Changing a nanobody against a streptococcal PF06279 family protein

The target, a Streptococcus protein of the PF06279 family or possibly one domain of it: MYQVIRMYGDLEPWWFLDDWKDDIVKVSSFENYYEALRYYKKEWLSLYKCYPQYDSRSRIMTAFWNQKDQRWCEECGDFLQQYDSIALLKNWRNIPKKWYRPGYSRRYDKTCTHPKRHKIRRKLQD

The starting nanobody: QVQLQESGGGLVQAGGSLRLSCAASGSTIRPSITGWYRQAPGKQREFVAISYASRTRYAGSVKGRFTISRDNAKNTVYLQMNSLEPEDTAVYYCNVNQRRVDYWGQGTQVTVSA

Computed backbone of the complex, before any changes:
């Protein structure tokens, strides 16, 4: 069973803090991986049109944001960047690493004067 | 640029406790994702705990025994380790992820004897 999750909150979708499901705003479930991936791409494109910045990961997750969208955090004494995110999960966990798509790993900032479509790769290890 | 210095490691008997500290300098770590990782000899570095704001995550092997906390005034992250077991023996590393850049300390050795 695959889930395509929409999330909104203080964190990108890949941190999985113990209360991470509190940020979920929509769940779409699929038995077929290809159908889940097609739905992910459709939703991804919709989000891409709405946000100037994103960070896409090979584990088939993306955080979108606008720098103006911040929330006051009383317990932190600071503002927290808000993220509108999408993730594809297998049985509510990361997909297996062998299914990661390296070509999905990239970052984008529409305000950049020199498009940074060069090979910026995440060094994060699981 | 954030620089991290761990302290508080050492030798302890099983069942004992240690408190690790990670002092950050060069930049305020608020608001940043902060955490602890460990690496035992011959093994890959593994996740121990992370926190952001008031939210946390623990590895299953340490949940209920370890507590991550922070003191923003001192720009310092802590790991309270209780009920230590020999399997907790490792080099413990502090991590700060700020604006999607990872910063790492040099590590502090924790050795738990039977």
């Amino acid at each position: 069973m695959y889930q395509v999750i929409r999330m909104y909150g203080d964190l990108e979708p890949w941190w999985f803090l113990d209360d991470w499901k509190d940020d979920i705003v929509k769940v779409s479930s699929f038995e077929n991986y290809y159908e889940a991936l097609r739905y992910y791409k459709k939703e991804w494109l919709s989000l891409y049109k709405c946000y100037p910045q994103y960070d896409s990961r090979s584990r088939i997750m993306t955080a979108f944001w606008n720098q103006k969208d911040q929330r006051w955090c009383e317990e932190c004494g600071d503002f927290l960047q808000q993220y509108d995110s999408i993730a594809l999960l297998k049985n509510w966990r990361n997909i297996p690493k062998k299914w990661y798509r390296p070509g999905y790993s990239r970052r984008y900032d529409k305000t950049c004067t020199h498009p940074k479509r060069h090979k910026i790769r995440r060094k994060l290890q699981d | 640029q954030v620089q991290l210095q761990e302290s508080g490691g050492g030798l302890v008997q099983a069942g004992g406790s240690l408190r690790l500290s990670c002092a950050a300098s060069g930049s305020t770590i608020r608001p940043s994702i902060t955490g602890w990782y460990r690496q035992a000899p011959g093994k890959q570095r593994e996740f121990v705990a992370i926190s952001y704001a008031s939210r946390t995550r623990y590895a299953g092997s340490v949940k209920g025994r370890f507590t991550i906390s922070r003191d923003n005034a001192k720009n310092t992250v802590y790991l309270q380790m209780n009920s230590l077991e020999p399997e907790d023996t490792a080099v413990y590393y502090c991590n700060v992820n700020q604006r999607r850049v990872d910063y790492w300390g040099q590590g502090t050795q924790v050795t738990v004897s039977a």

The site on the target included a loop from Asp10 to Asp19, rich in acidic and hydrophobic residues, a patch from Glu75 to Leu80, and strand residues such as Trp65 and Tyr83. All structures and binding outcomes here came from a model, and none was measured. Numbering runs sequentially along each chain, without an antibody scheme. Changes were always in the nanobody, and the residues they touched are the target's. Each variant was compared with its parent, the best design up to then.

The first variant changed threonine 56 to tyrosine in CDR2 and arginine 100 to aspartate in CDR3. Thr56 had a backbone hydrogen bond with Asp18, while Arg100 touched Asp55 and Trp65, hydrogen-bonded to Tyr83 and sat near the like-charged Arg107. On this prediction, the pair would make binding no different, so the parent stayed. Tyr56 kept the backbone bond. Asp100 formed a salt bridge with the target's Arg57 but lay near its Asp55, effects that may have cancelled.

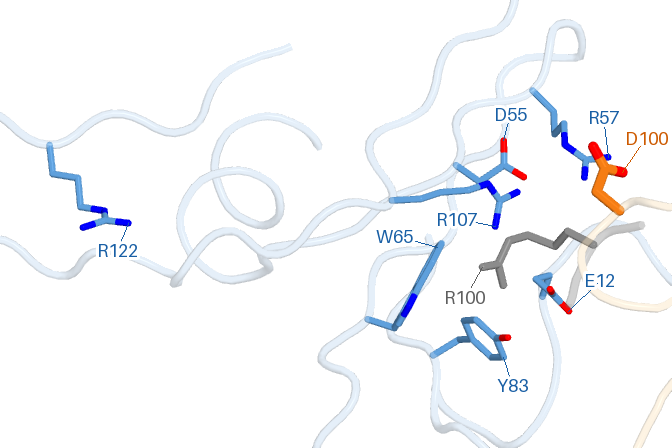
Arginine 100 to aspartate near target Asp55, Arg57 and Trp65, with the old side chain gray, the new one orange and target residues blue. These views use one predicted model apiece and draw its polar contacts as dashes; the description keeps to bonds found in a majority of the models.

Next came arginine 55 to leucine, threonine 56 to lysine and arginine 57 to histidine, all in CDR2. Arg55 lay against Leu17 and salt-bridged Asp19 and Asp23. Arg57, next to Thr56, touched Phe16 and Leu17 and hydrogen-bonded to the Trp15 backbone. With these introduced, the model gave far looser binding. It found no reliable placement, perhaps because both arginines facing the loop were gone.

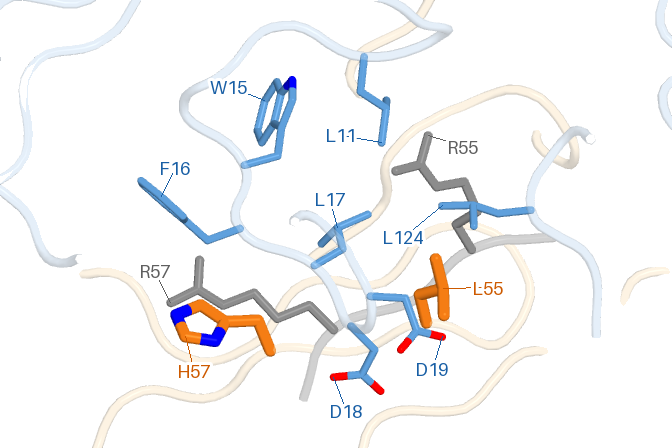
Arginine 55 to leucine and arginine 57 to histidine near target Trp15, Leu17 and Asp19.

Another variant combined tyrosine 52 to phenylalanine and serine 54 to lysine in CDR2 with arginine 99 to asparagine in CDR3. Tyr52 sat against Asp10, Leu11 and Leu80, while Ser54 only grazed Glu75, and Arg99 likewise Arg107. Afterward the nanobody was predicted to hold on more tightly, and this became the parent. Phe52 kept the same neighbors, Lys54 and Asn99 had no lasting partners, and framework Lys63 lost its salt bridge with Asp18. The contacts left the gain unexplained, though shedding a hydroxyl beside leucines may have helped.

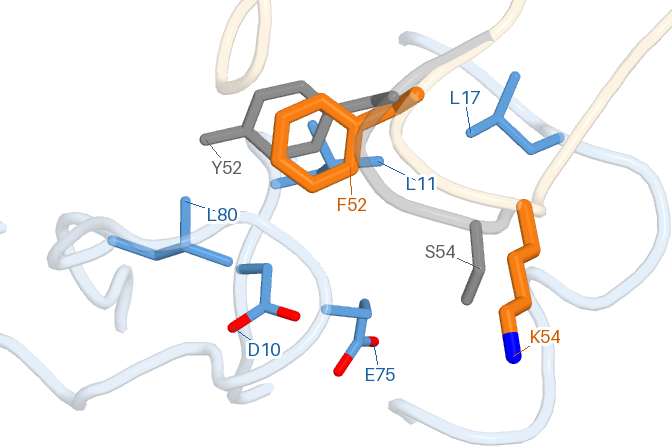
Tyrosine 52 to phenylalanine and serine 54 to lysine near target Leu11, Glu75 and Leu80.

Arginine 55 to serine and threonine 56 to isoleucine altered the residues facing Leu17, Asp18, Asp19 and Asp23. Relative to the parent, the modelled interaction was neither stronger nor weaker, and neither change was kept. Ser55 still touched Leu17 and hydrogen-bonded to Asp19, Ile56 retained the backbone bond, and the nanobody's Arg30 gained a salt bridge with Asp78. These may have offset the lost bridges.

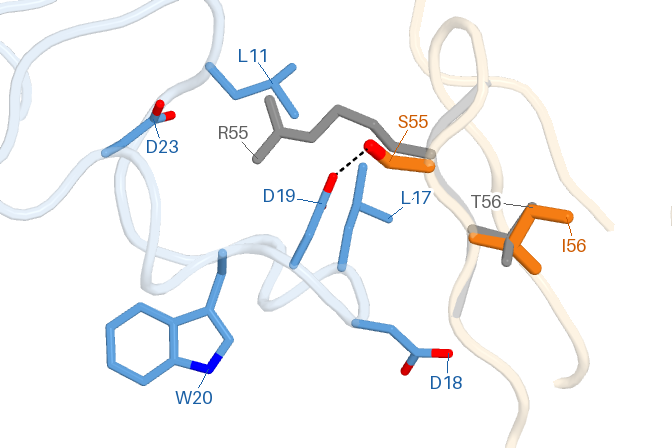
Arginine 55 to serine and threonine 56 to isoleucine near target Leu17, Asp18 and Asp19.

Isoleucine 33 to tyrosine, at a CDR1 residue resting on Leu11 and Trp15, came with arginine 57 to asparagine, at the Trp15 backbone contact. The short version: likely much worse binding. Tyr33 hydrogen-bonded to Glu12 and Trp15, but Asn57 missed the backbone bond and the nanobody's Ile50 left Leu17. The bulky ring may have pushed the loop out of register.

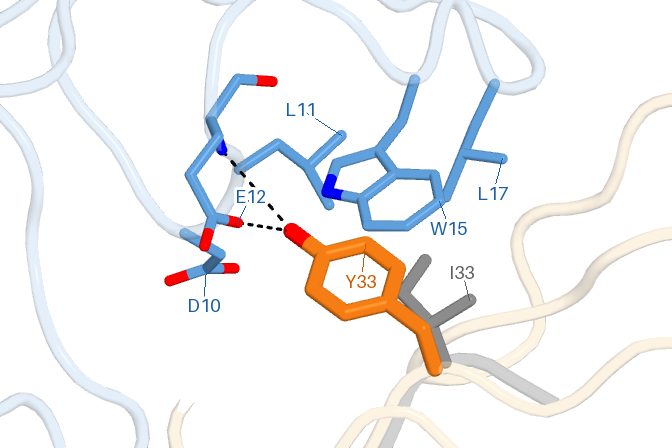
Isoleucine 33 to tyrosine near target Leu11, Glu12 and Trp15.

Arginine 30 to tryptophan was paired with arginine 100 to leucine. Arg30, in CDR1, touched Cys76 and hydrogen-bonded to its backbone. In this parent, Arg100 touched Trp65, hydrogen-bonded to Tyr83 and bonded through its backbone to Arg107. On this prediction, binding would be much weaker. Trp30 preserved the Cys76 contacts, whereas Leu100 lay against Glu12 and Trp65 without those hydrogen bonds. A greasy side chain beside a carboxylate was a plausible cost.

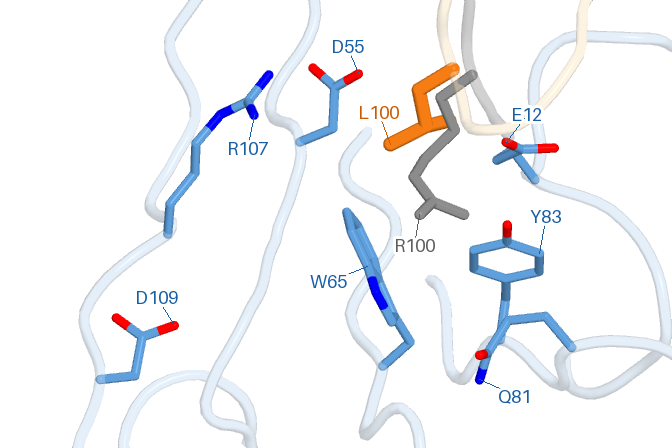
Arginine 100 to leucine near target Glu12, Trp65 and Tyr83.

Isoleucine 33 to leucine, arginine 55 to aspartate and arginine 100 to tyrosine changed the contacts with Trp15, Asp19 and Tyr83 respectively. With all three in place, predicted binding was far looser. No dependable pose emerged. An aspartate facing the target's Asp19 and Asp23 could have been repelled, though that was not tested alone.

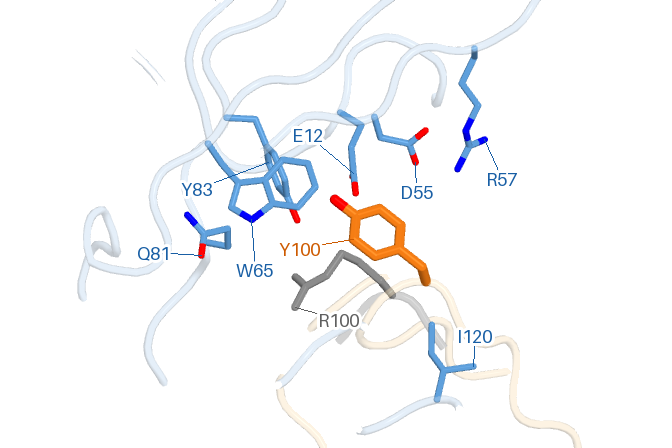
Arginine 100 to tyrosine near target Glu12, Trp65 and Tyr83.

Isoleucine 33 to leucine returned with threonine 56 to aspartate and arginine 100 to lysine, at positions touching Leu11 and Trp15, Asp18, and Trp65 and Tyr83. The nanobody was expected to hold on more loosely than the parent. Lys100 kept the arginine's contacts and added a salt bridge with Glu12, but Leu33 lost Leu11 and Asp56 put negative charge beside Asp18. That repulsion or the reshaped side chain at 33 may have been responsible.

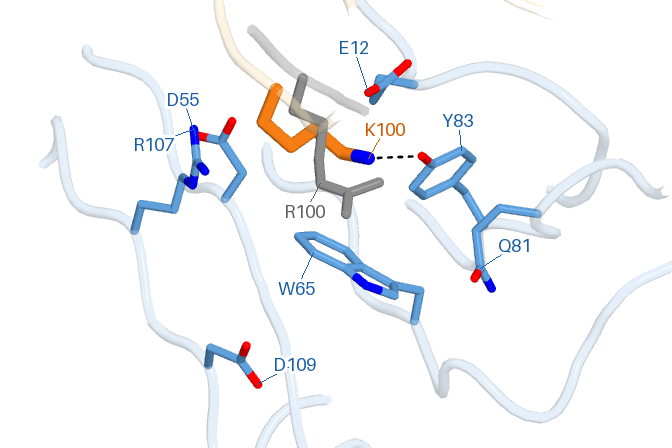
Arginine 100 to lysine near target Glu12, Trp65 and Tyr83.

Then came arginine 30 to leucine, isoleucine 33 to serine and arginine 57 to lysine, replacing partners of Cys76, Leu11 and the Trp15 backbone. The computed interaction was much weaker than the parent's. The model could not place this variant confidently. Serine offers little hydrophobic surface and lysine lacks arginine's flat hydrogen-bonding group, so either may have mattered.

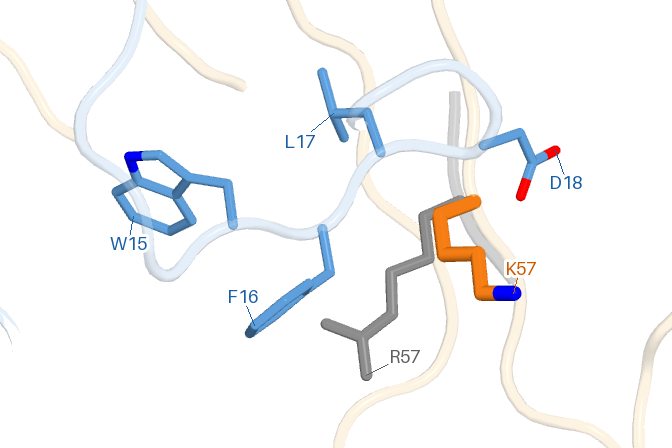
Arginine 57 to lysine, laid onto the earlier design's pose, near target Trp15, Phe16 and Leu17.

Isoleucine 33 to leucine, arginine 55 to serine and arginine 100 to leucine revisited the contacts with Leu11, Asp19 and Tyr83. In short: likely far worse binding. Leu33 touched only Trp15, Ser55 touched Leu17 and hydrogen-bonded to Asp19, and Leu100 reached only the target's Asp55. Since Ser55 had been tolerated earlier, the leucines were the likelier cause.

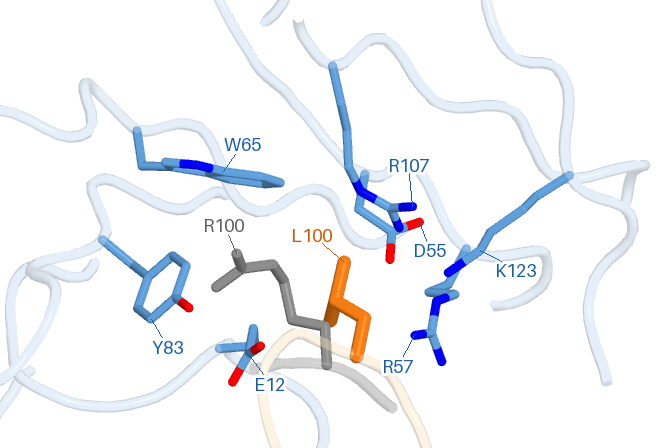
Arginine 100 to leucine near target Asp55, Trp65 and Tyr83.

Isoleucine 33 to leucine was also tried with phenylalanine 52 to tyrosine and arginine 55 to tryptophan. The old residues covered Leu11, Trp15, Leu17 and Leu80 and bridged Asp19 and Asp23. On this prediction, the set would weaken binding greatly. Leu33 kept its neighbors and Trp55 spread across the loop, hydrogen-bonding to Asp10, but the salt bridges vanished, Tyr52 lost Leu80, and Arg100 lost its bond to the target's Tyr83. The large ring may have displaced surrounding contacts.

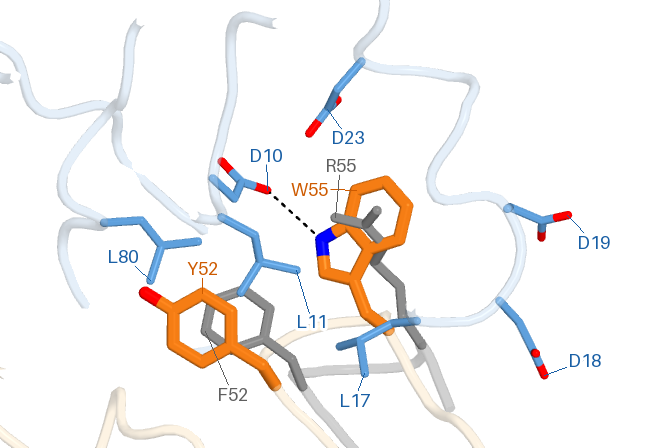
Arginine 55 to tryptophan and phenylalanine 52 to tyrosine near target Asp10, Leu17 and Asp19.

Arginine 30 to tyrosine, phenylalanine 52 to leucine and arginine 55 to glycine replaced residues touching Cys76, Leu80 and Leu17. Introducing them gave much looser modelled binding. With no trustworthy pose, lost side-chain cover in CDR2 was only a guess at the cause.

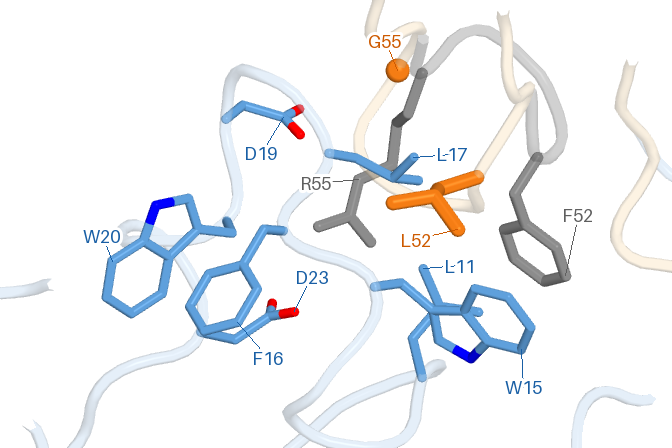
Arginine 55 to glycine and phenylalanine 52 to leucine, laid onto the earlier design's pose, near target Leu11, Leu17 and Asp19.

Arginine 30 to threonine, arginine 55 to lysine and arginine 57 to phenylalanine swapped the polar partners of Cys76, Asp19, Asp23 and Trp15. The predicted hold was far looser than the parent's. Thr30 still touched Cys76, Lys55 touched Leu17, and Phe57 touched Phe16 and Leu17, but the hydrogen bonds and salt bridges were gone. Packing alone apparently could not replace them.

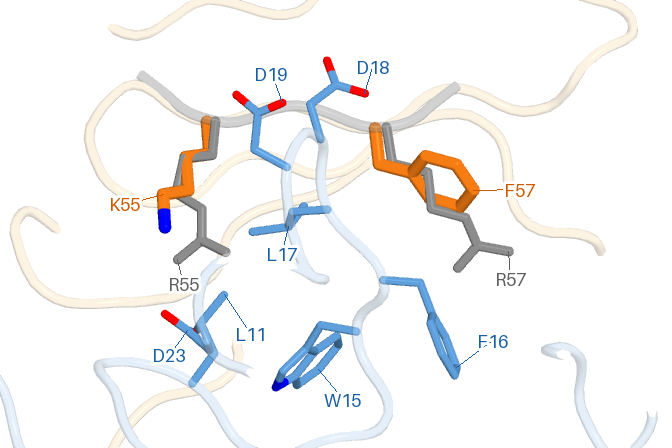
Arginine 57 to phenylalanine and arginine 55 to lysine near target Phe16, Leu17 and Asp19.

Isoleucine 33 to threonine came with asparagine 99 to histidine and arginine 100 to lysine. Ile33 touched Leu11 and Trp15, Asn99 nothing consistently, and Arg100 Trp65, Tyr83 and Arg107. Relative to the parent, the expected interaction was much weaker. His99 found no partner, and Lys100 bridged Glu12 and kept Trp65 and Tyr83 but lost Arg107. Thr33 touched only Trp15, where its hydroxyl may have suited the hydrophobic surface poorly.

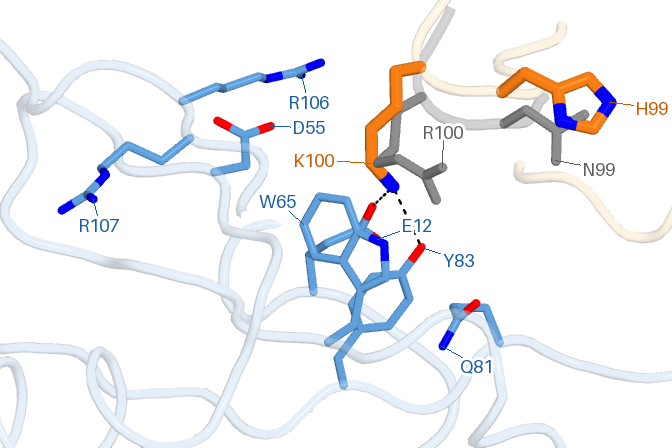
Arginine 100 to lysine and asparagine 99 to histidine near target Glu12, Tyr83 and Arg107.

Proline 31 to glutamate, at a CDR1 residue against Asp78, joined phenylalanine 52 to histidine and arginine 55 to valine, which had faced Leu11 and Asp19. The short version: likely much worse binding. The placement was uncertain, but repulsion from Asp78 was one possible reason.

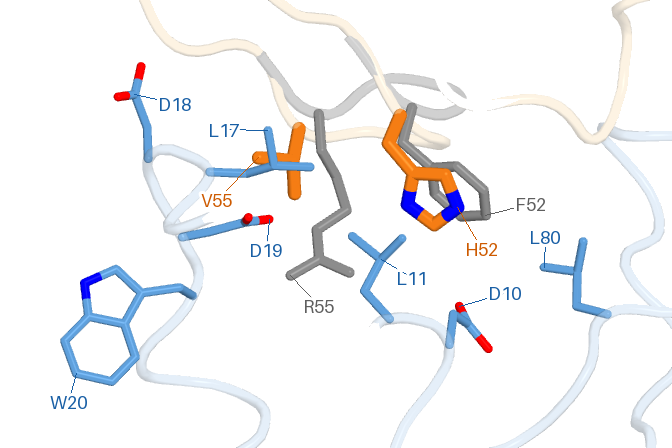
Arginine 55 to valine and phenylalanine 52 to histidine, laid onto the earlier design's pose, near target Leu11, Asp19 and Leu80.

Arginine 30 to leucine, phenylalanine 52 to tyrosine and arginine 100 to valine altered the contacts with Cys76, Leu80 and Tyr83. On this prediction, binding would be far weaker. No reliable pose was available to explain it, although valine's side chain could not have hydrogen-bonded to Tyr83.

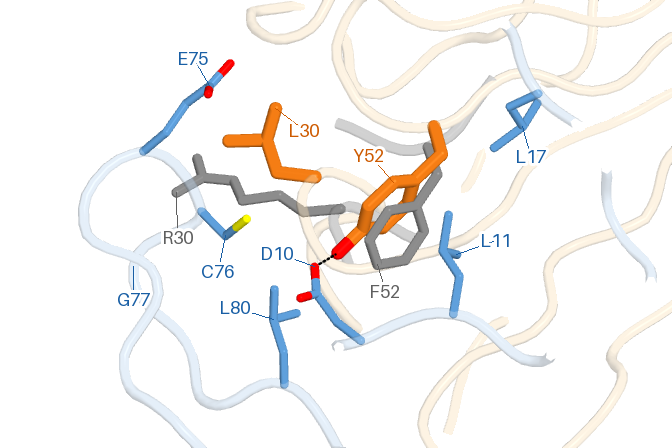
Phenylalanine 52 to tyrosine and arginine 30 to leucine near target Leu11, Cys76 and Leu80.

Proline 31 to lysine and isoleucine 33 to valine changed the residues against Asp78 and against Leu11 and Trp15. With both introduced, the model gave tighter binding, and this became the parent. Lys31 salt-bridged Asp78, touched Leu80 and hydrogen-bonded to the Phe79 backbone, while the nanobody's Arg100 gained a bridge to Glu12. Val33 touched only Trp15, so Leu11 contact there seemed dispensable. Charge pairing probably helped, though the changes were never separated.

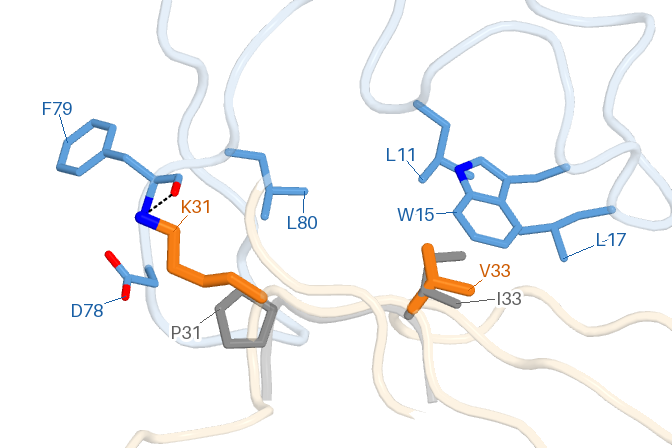
Proline 31 to lysine and isoleucine 33 to valine near target Trp15, Asp78 and Leu80.

Threonine 28 to serine and arginine 30 to isoleucine in CDR1 came with alanine 53 to leucine in CDR2. Thr28 had no regular partner, Arg30 now only brushed Cys76 through Asp78, and Ala53 touched Glu75. The nanobody was predicted to hold on more tightly, making this the parent. Ser28 stayed free, Leu53 touched Glu75, and Ile30 and Lys31 settled against Cys76. A closer fit around that patch was a plausible reason.

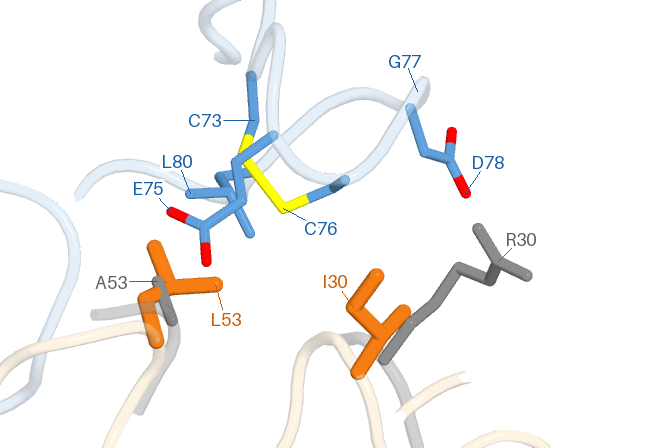
Alanine 53 to leucine and arginine 30 to isoleucine near target Glu75 and Cys76.

Isoleucine 30 to lysine, leucine 53 to isoleucine and lysine 54 to serine replaced residues touching Cys76 and Glu75. The computed interaction was about as strong as before, so the parent stayed. Lys30 bridged Asp78, Ile53 touched Glu75 and Cys76, and Ser54 hydrogen-bonded to Glu75, but positions 30 and 31 left Cys76. Gains and losses apparently balanced.

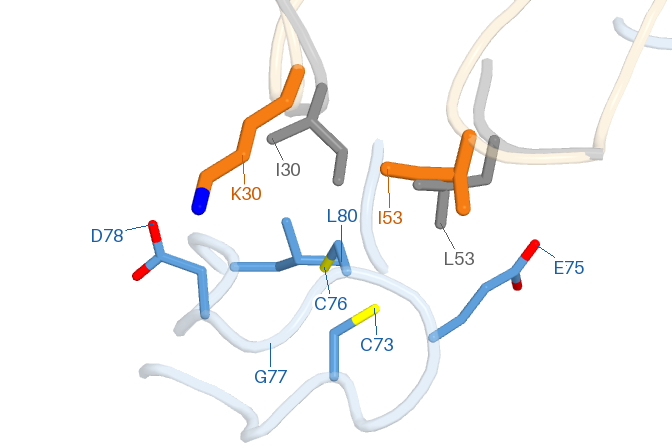
Leucine 53 to isoleucine and isoleucine 30 to lysine near target Glu75, Cys76 and Asp78.

The best design carried Ser28, Ile30, Lys31, Val33, Phe52, Leu53, Lys54 and Asn99. It was predicted to bind far better than the start, with a confidently modelled interface.

Its sequence: QVQLQESGGGLVQAGGSLRLSCAASGSSIIKSVTGWYRQAPGKQREFVAISFLKRTRYAGSVKGRFTISRDNAKNTVYLQMNSLEPEDTAVYYCNVNQNRVDYWGQGTQVTVSA

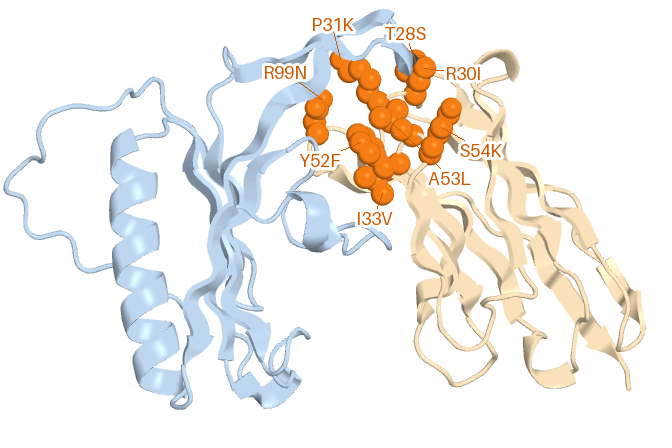
The final complex, with the target pale blue, the nanobody pale orange and side chains differing from the start as orange spheres.

The predictions favored hydrophobic cover with well-placed positive charges. At the target's loop, that meant nanobody Val33 and Ile50 against Trp15, Phe52 against Leu11 and Leu80, Arg55 toward Asp19 and Asp23, and Arg57 along the Trp15 and Phe16 backbone. Every variant replacing the nanobody's Arg57 fared far worse, although always with other changes. Position 56 bonded through its backbone and tolerated tyrosine or isoleucine. Elsewhere, the model favored Lys31 toward Asp78, aliphatic residues at 30 and 53 against Cys76 and Glu75, and Arg100 among Glu12, Trp65 and Tyr83.

The predictions argued against acidic residues facing Asp18, Asp19 or Asp78, leucine or polar residues at 33, losing phenylalanine at 52, and hydrophobic replacements at 55 or 100. Since changes always came in groups, these preferences remain inferences.